Nanobody design against a putative quinol monooxygenase from Pedobacter

The target was a putative quinol monooxygenase from Pedobacter.

Target sequence: MTFVIVGFVNTLTFAQSVQMVRIAKLEIYPEHLAQYKKLLEEEITSSIKKEPGVLTLYAVAEKDRPNFITIFETYLDEQAYQKHLKSPHFIKYKTSTEKMVKNLELIPCLPISLGAKQKH

Starting nanobody, numbered sequentially along the chain: QVQLVETGGGSVQAGDSLTLSCAASERISSDYVLGWYRQVPGKEREPVAALLASDDSTNYADSVEGRFTISRDNAKNTMYLRMSSLKPEDTAVYYCAAFHLFKVGPGSLYWGQGTQVTVSS

Modelled complex:
Amino acid sequence: MTFVIVGFVNTLTFAQSVQMVRIAKLEIYPEHLAQYKKLLEEEITSSIKKEPGVLTLYAVAEKDRPNFITIFETYLDEQAYQKHLKSPHFIKYKTSTEKMVKNLELIPCLPISLGAKQKH
Amino acid sequence: QVQLVETGGGSVQAGDSLTLSCAASERISSDYVLGWYRQVPGKEREPVAALLASDDSTNYADSVEGRFTISRDNAKNTMYLRMSSLKPEDTAVYYCAAFHLFKVGPGSLYWGQGTQVTVSS
Repeated sequence: MTFVIVGFVNTLTFAQSVQMVRIAKLEIYPEHLAQYKKLLEEEITSSIKKEPGVLTLYAVAEKDRPNFITIFETYLDEQAYQKHLKSPHFIKYKTSTEKMVKNLELIPCLPISLGAKQKH
Repeated sequence: QVQLVETGGGSVQAGDSLTLSCAASERISSDYVLGWYRQVPGKEREPVAALLASDDSTNYADSVEGRFTISRDNAKNTMYLRMSSLKPEDTAVYYCAAFHLFKVGPGSLYWGQGTQVTVSS
């Protein structure tokens, strides 16, 4: 009785709260870096503004190798991620930057803890 | 190497319908997004409609939502853009495209040659 109820509640809670997390690692051709960063900023700004299911898009460049970029991505769920992939702003970014990207690695992740301060 | 060939463009009157076809020379894998784009001279090429090859789910630009429908027939390696309630603002060269979600470099992006659509008022 008690264990069965706890089991169902835990299963439902787990299914409702799992975010989708990915890391993208990109190497950008140096001659395209300035334009690539502009296009990436436009895509991130549009995604965060227009898509409630796109929760985090944190893009950083390595200080000593600024053409090596890492993007930490979180989405509400798999459905939100699939909707993002076919959004006009993502497609514009992807097709506009195709010749600027030398290497791309996409790493699906399991969240351990997703902490952030909201202020400042 | 995939080739994409658009057909079905032409001149029509405002309010008319037109269906564009895009034949692929071989099957497109589920790792691609299929799409239609358009370009007016002097402006950037803009996305119009997209179809996710893994599950056929779709997305549309705001300017064509409710008027245009993207679909495909996997047996024929062909995708379609059904355009209804056409407006002069829809006048453009229409391109089909396929881009790979997870790769860059050779084979990650294919474009057709384009087909003209002209809508007179």

All structures and effects on binding described here came from computational prediction, and none was measured in a laboratory.

The first candidate combined Leu52Ala in CDR2 with Ser108Arg in CDR3, and the predicted effect was negative. Neither original residue had a steady contact with the target, yet the variant could not be placed with confidence. Lost contacts therefore did not explain the result, and the two changes could not be judged separately. Both were dropped.

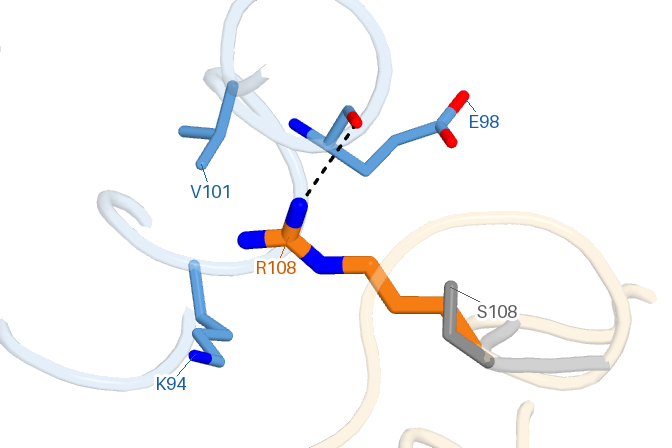
Ser108Arg is shown with target Lys94, Glu98 and Val101, with the old side chain in gray, the new one in orange and target residues in blue. Each close-up shows one of several predicted models, with close polar atoms joined by dashes; the description keeps to bonds found in a majority of the models.

Ala50Ile, in CDR2, was predicted to be tolerated. The alanine only grazed target Ile91, whereas the larger isoleucine rested against both Ile91 and Lys86. There seemed to be room for more hydrophobic bulk here, but filling it brought no clear gain, and Ala50 stayed.

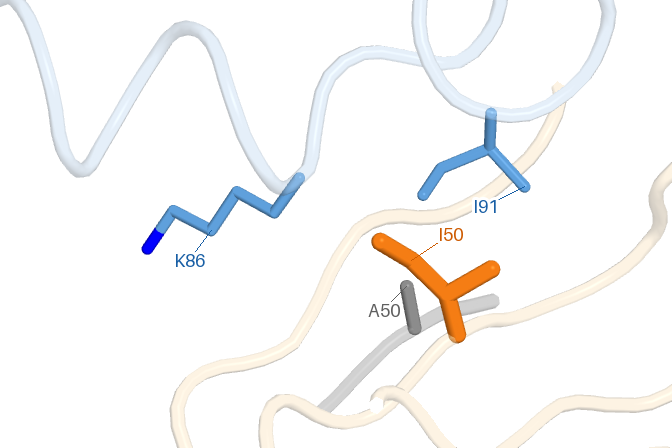
Ala50Ile is shown with target Lys86 and Ile91.

Ser108His, in CDR3, was favored by the calculation. Neither serine nor histidine made a lasting contact with the target, so the contacts gave no reason for the gain. This candidate became the working design.

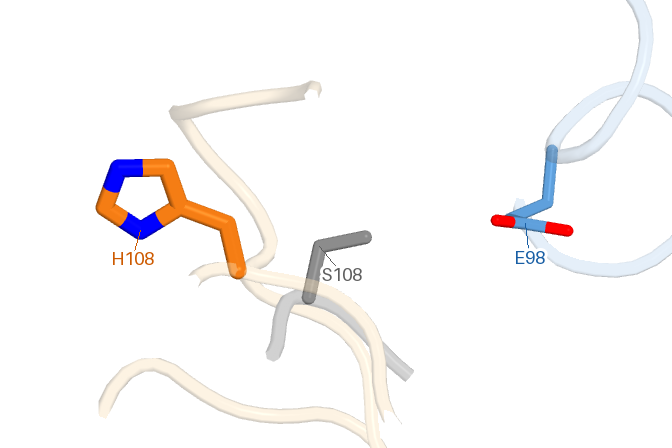
Ser108His is shown with target Glu98.

With Phe99Tyr, also in CDR3, predicted binding was reduced. The phenylalanine had lain against target Lys94 and Thr95, while the tyrosine variant had no reliable placement. Tyrosine adds only a hydroxyl, which may have been hard to fit or to satisfy with a hydrogen bond at this spot. Phe99 was retained.

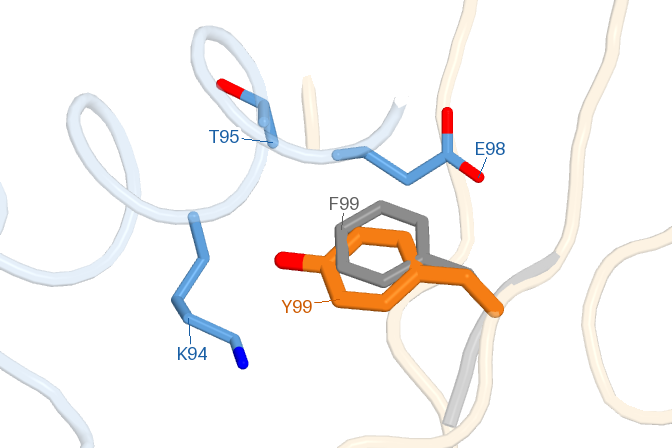
Phe99Tyr is shown with target Lys94, Thr95 and Glu98, with the variant laid onto the earlier design's pose.

The calculation disfavored Leu101Trp in CDR3. The leucine had leaned on target Lys94 and formed a hydrogen bond to it through its own backbone. Tryptophan gave up both interactions and met target Tyr81 and Leu85 instead. The large ring probably drew this part of the loop away from Lys94, and the change was discarded.

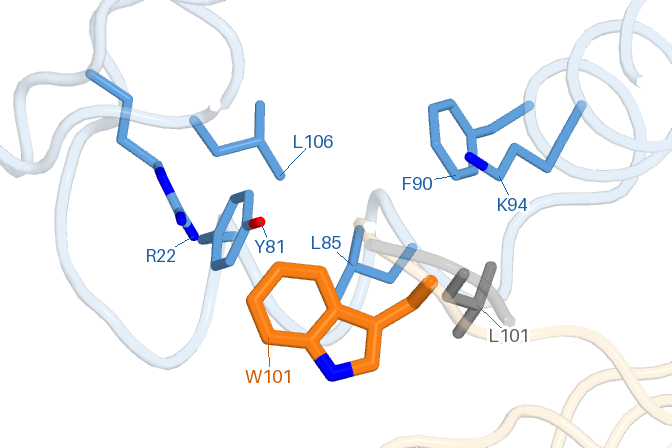
Leu101Trp is shown with target Arg22, Tyr81, Leu85, Phe90, Lys94 and Leu106.

Val104Gln, further along CDR3, was predicted to be damaging. The valine had nestled against target Val101, Asn103 and Leu104, where a loop runs into a strand. With glutamine, the model found no dependable arrangement of the complex. A longer, polar side chain was probably a poor match for this partly hydrophobic patch, and Val104 was kept.

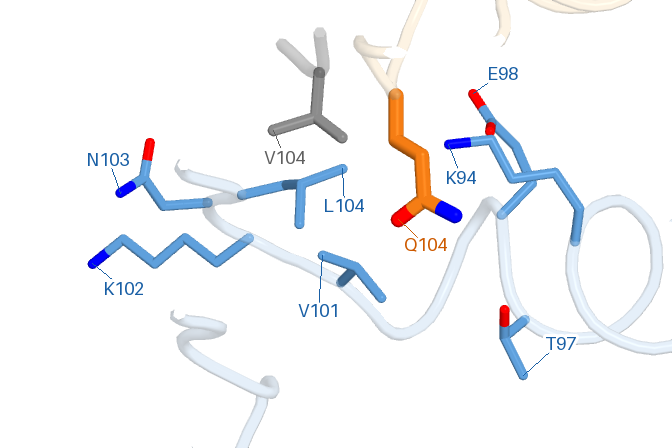
Val104Gln is shown with target Lys94, Thr97, Glu98, Val101, Lys102, Asn103 and Leu104.

Predicted binding was improved by His100Asn in CDR3. Neither residue touched the target consistently, so any benefit was presumably indirect, perhaps through the shape of the loop. Asn100 joined His108 in the working design.

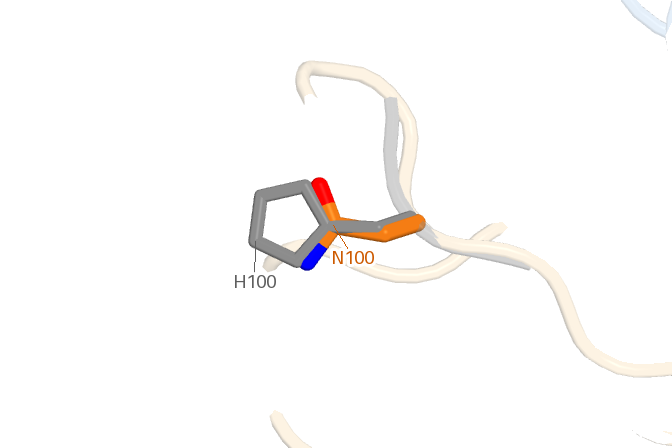
His100Asn is shown, with no target residue close enough to be drawn.

Ser54Arg, in CDR2, was predicted to be highly advantageous. Like the serine, the arginine had no steady partner on the target in this model, but the nanobody shifted its position. Framework Tyr37 moved its hydrogen bond from the backbone of target Thr95 to that of Ile91, and also settled against Ile91. Framework Glu44 switched its salt bridge from target Lys99 to Lys92, and binder Asp55 lost contact with target Lys86. The gain may have come from this new seating, although how the arginine caused it was unclear. The change was carried forward.

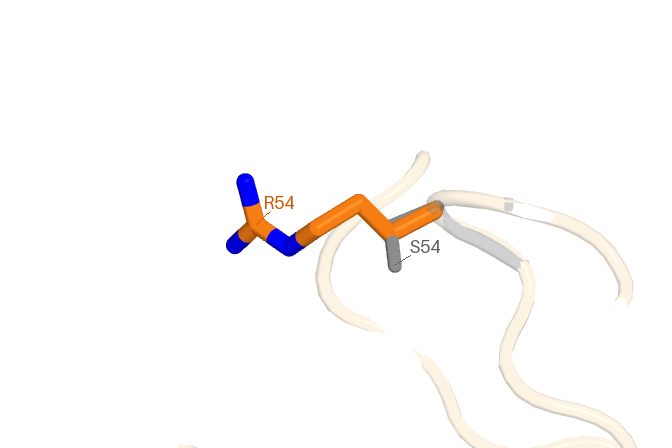
Ser54Arg is shown with the old binder laid onto the new pose and no target residue close enough to be drawn.

Thr58Ala, in CDR2, left predicted binding essentially unchanged. Both residues only brushed target Lys86, suggesting that the threonine contributed little. A salt bridge between binder Glu46 and target Lys92 disappeared without evident cost. The working design kept Thr58.

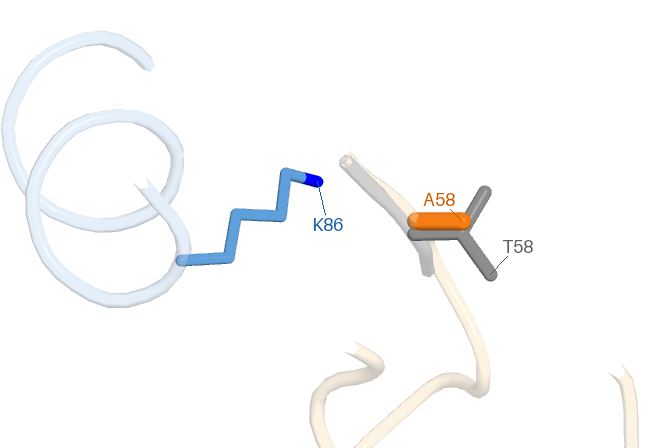
Thr58Ala is shown with target Lys86.

Ser57Tyr in CDR2 and Leu101Arg in CDR3 were made together, and the predicted effect was strongly negative. Ser57 had formed a hydrogen bond with target Lys86, while Leu101 had contacted target Leu85 and kept its backbone hydrogen bond to Lys94. The variant could not be positioned reliably. A bulky ring in place of serine or a charge beside the hydrophobic Leu85 could each have been responsible, and neither change was adopted.

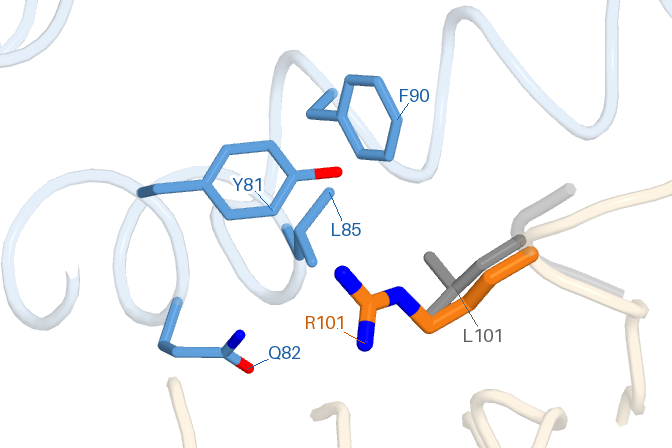
Leu101Arg is shown with target Tyr81, Gln82, Leu85 and Phe90, with the variant laid onto the earlier design's pose.

Leu109Gly, in CDR3, greatly reduced predicted binding. The leucine had covered target Thr95 and Glu98, and glycine, which has no side chain, kept neither contact. The framework also lost the hydrogen bond from Tyr37 to target Ile91 and the salt bridges from Glu44 and Glu46 to target Lys92. The leucine therefore seemed to help hold the wider interface against this helix, and it was retained.

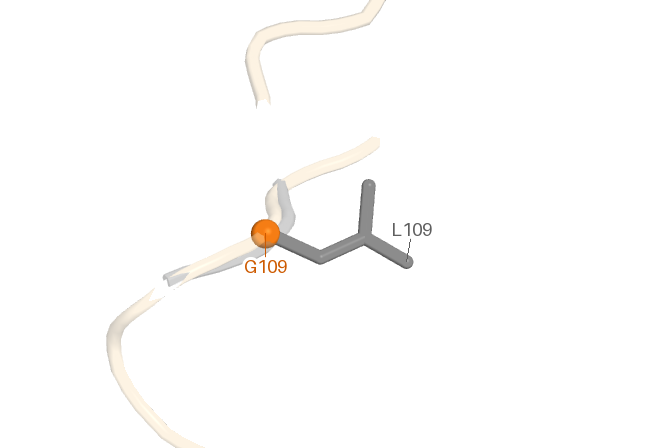
Leu109Gly is shown with the old binder laid onto the new pose and no target residue close enough to be drawn.

Ser57Trp, in CDR2, was strongly disfavored by the calculation. Tryptophan replaced the serine's hydrogen bond to target Lys86 with packing against Lys86, Pro88 and Ile91, and the nanobody moved. Binder Asp55 gained a salt bridge to target Lys86 and binder Phe102 reached target Leu85, but framework Tyr37 and Glu44 let go of target Ile91 and Lys92. The ring apparently made room for itself at the expense of those framework contacts. Ser57 stayed.

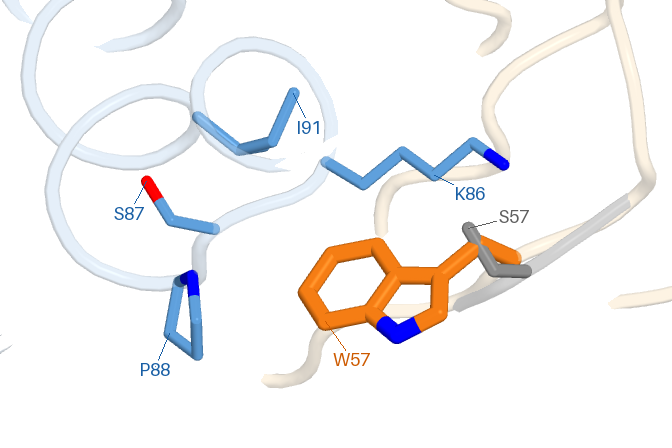
Ser57Trp is shown with target Lys86, Ser87, Pro88 and Ile91, with the old binder laid onto the new pose.

Gly105Ala, in CDR3, was predicted to be severely damaging. The glycine backbone had formed a hydrogen bond with target Glu98, which alanine hardly reached. Binder Val33 gained contact with target Ile91, but Tyr37 lost its hydrogen bond to that residue, Pro47 moved off it, and Glu46 lost its salt bridge to target Lys92. The loop may have needed the small size or backbone freedom of glycine, so that even a methyl group disturbed the fit. The change was rejected.

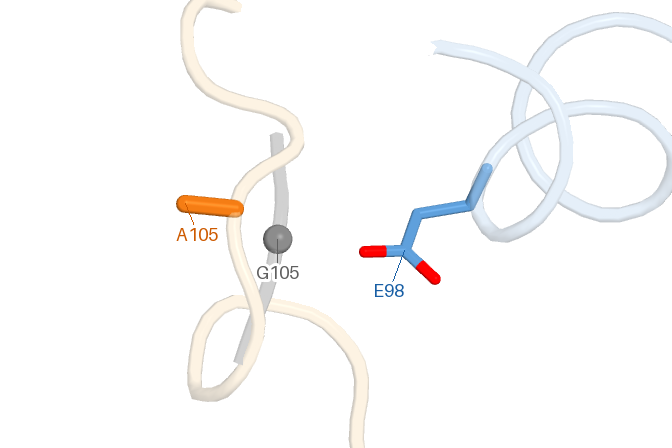
Gly105Ala is shown with target Glu98.

For Leu52Tyr in CDR2, the predicted effect was markedly negative. In the working design, Leu52 now sat against target Gln82, Leu85 and Lys86. Tyrosine lost Gln82 but added a hydrogen bond to the Lys86 backbone, and binder Asp55 and Asn59 also made new polar contacts with Lys86. Meanwhile, binder Tyr37 and Ala50 stopped packing against target Ile91, and Ala50 also left Lys86. The added polar contacts apparently could not compensate for the lost packing, and Leu52 was kept.

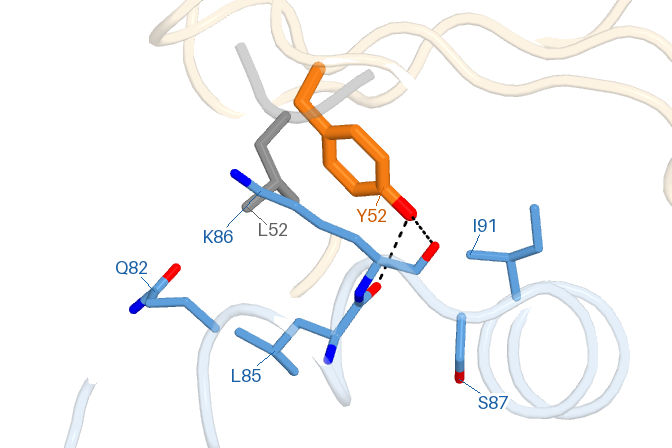
Leu52Tyr is shown with target Gln82, Leu85, Lys86, Ser87 and Ile91.

Leu101Val, in CDR3, was predicted to be tolerated. Valine preserved both the contact with target Leu85 and the backbone hydrogen bond to target Lys94. Elsewhere, binder Arg54 reached target Gln82 and binder Phe99 reached target Phe90. Set beside the tryptophan result, this suggested that a modest aliphatic side chain suited the position. With no clear gain, the working design kept Leu101.

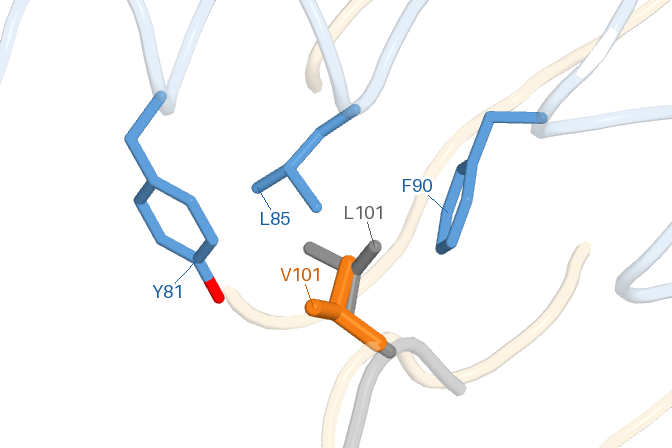
Leu101Val is shown with target Tyr81, Leu85 and Phe90.

Asn59Gly in CDR2, together with His108Ser in CDR3, was predicted to be advantageous. The asparagine had pressed against target Lys86, which glycine only skimmed. The restored Ser108 formed a hydrogen bond with target Glu98, unlike the histidine or the serine of the starting design. Binder Phe99 and Leu101 both gained contact with target Phe90, while the salt bridge from binder Glu46 to target Lys92 was lost. The new hydrogen bond and hydrophobic packing may have accounted for the gain, but neither change could be credited alone. Both entered the working design.

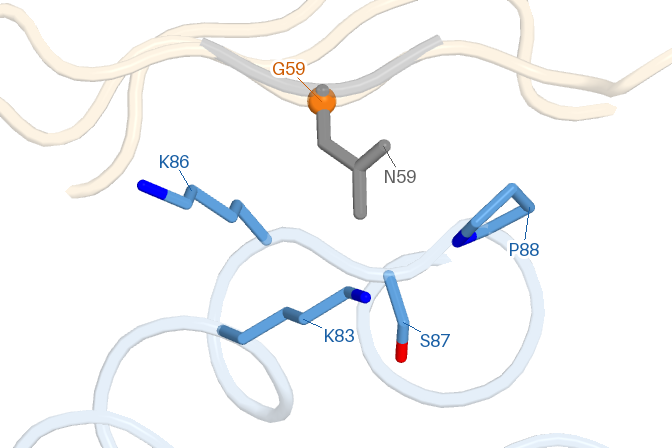
Asn59Gly is shown with target Lys83, Lys86, Ser87 and Pro88.

With Phe99Ile in CDR3, predicted binding was about unchanged. The phenylalanine had spanned target Phe90, Ile91, Lys94 and Thr95, and isoleucine kept only Lys94 and Thr95. Binder Val33 picked up target Ile91 and Tyr37 formed a hydrogen bond with target Thr95. These may have offset the loss of the Ala50 contact with target Ile91, the Leu101 contact with target Phe90 and the Gly105 hydrogen bond to target Glu98. An aromatic ring did not seem essential here, but Phe99 was retained.

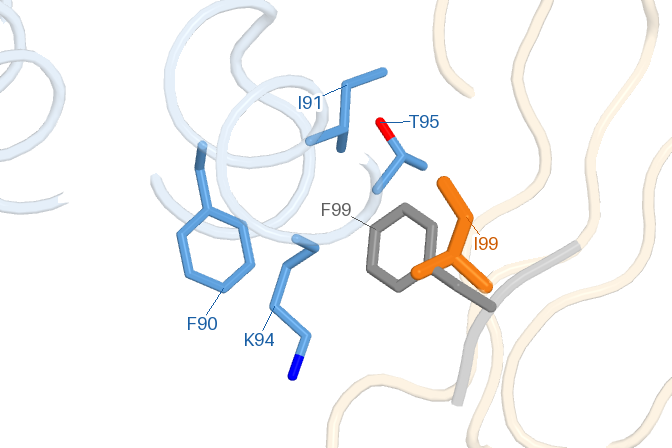
Phe99Ile is shown with target Phe90, Ile91, Lys94 and Thr95.

The best design overall was the working design produced by Asn59Gly and His108Ser. It differed from the start by Ser54Arg, Asn59Gly and His100Asn, and its predicted binding was greatly improved, with a confidently modelled interface. In this model, Arg54 formed a salt bridge with target Glu78 and a hydrogen bond with target Gln82.

Final sequence: QVQLVETGGGSVQAGDSLTLSCAASERISSDYVLGWYRQVPGKEREPVAALLARDDSTGYADSVEGRFTISRDNAKNTMYLRMSSLKPEDTAVYYCAAFNLFKVGPGSLYWGQGTQVTVSS

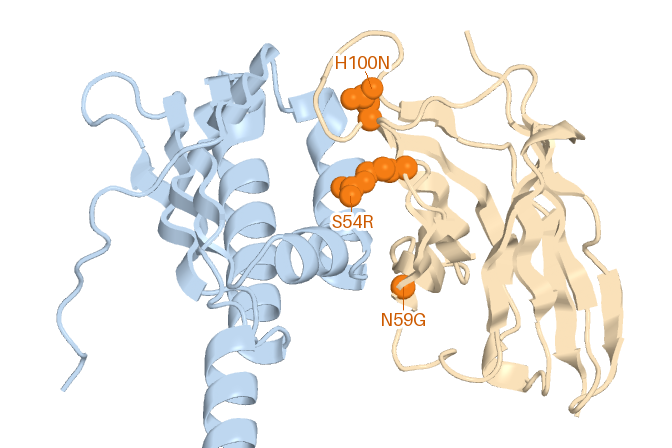
The whole final complex is shown with the target in pale blue, the binder in pale orange and the side chains that differ from the start as orange spheres.

Overall, the predictions favored a binder that covered the target's helical surface from Glu78 to Glu98 and reached the adjoining loop and strand. In CDR3, they favored nonpolar side chains: phenylalanine or isoleucine at 99 against target Lys94 and Thr95, leucine or valine at 101 against target Leu85, valine at 104 against target Val101 and Leu104, and leucine at 109 over target Thr95 and Glu98. Gly105 and Ser108 supplied hydrogen bonds to target Glu98, and asparagine was preferred to histidine at 100. In CDR2, the preferred residues were leucine at 52, arginine at 54 and a small, hydrogen-bonding serine at 57 beside target Lys86. Binder Phe102 on target Leu106, and framework Tyr37, Glu44, Pro47 and Trp111 along target Pro88 to Thr95, also carried the interface but were never varied.

The predictions argued against large rings at 52, 57 and 101, the polar replacements tried at 99 and 104, adding a side chain at 105 and removing the one at 109. New local contacts did not rescue candidates that loosened the framework's hold around target Ile91 and Lys92.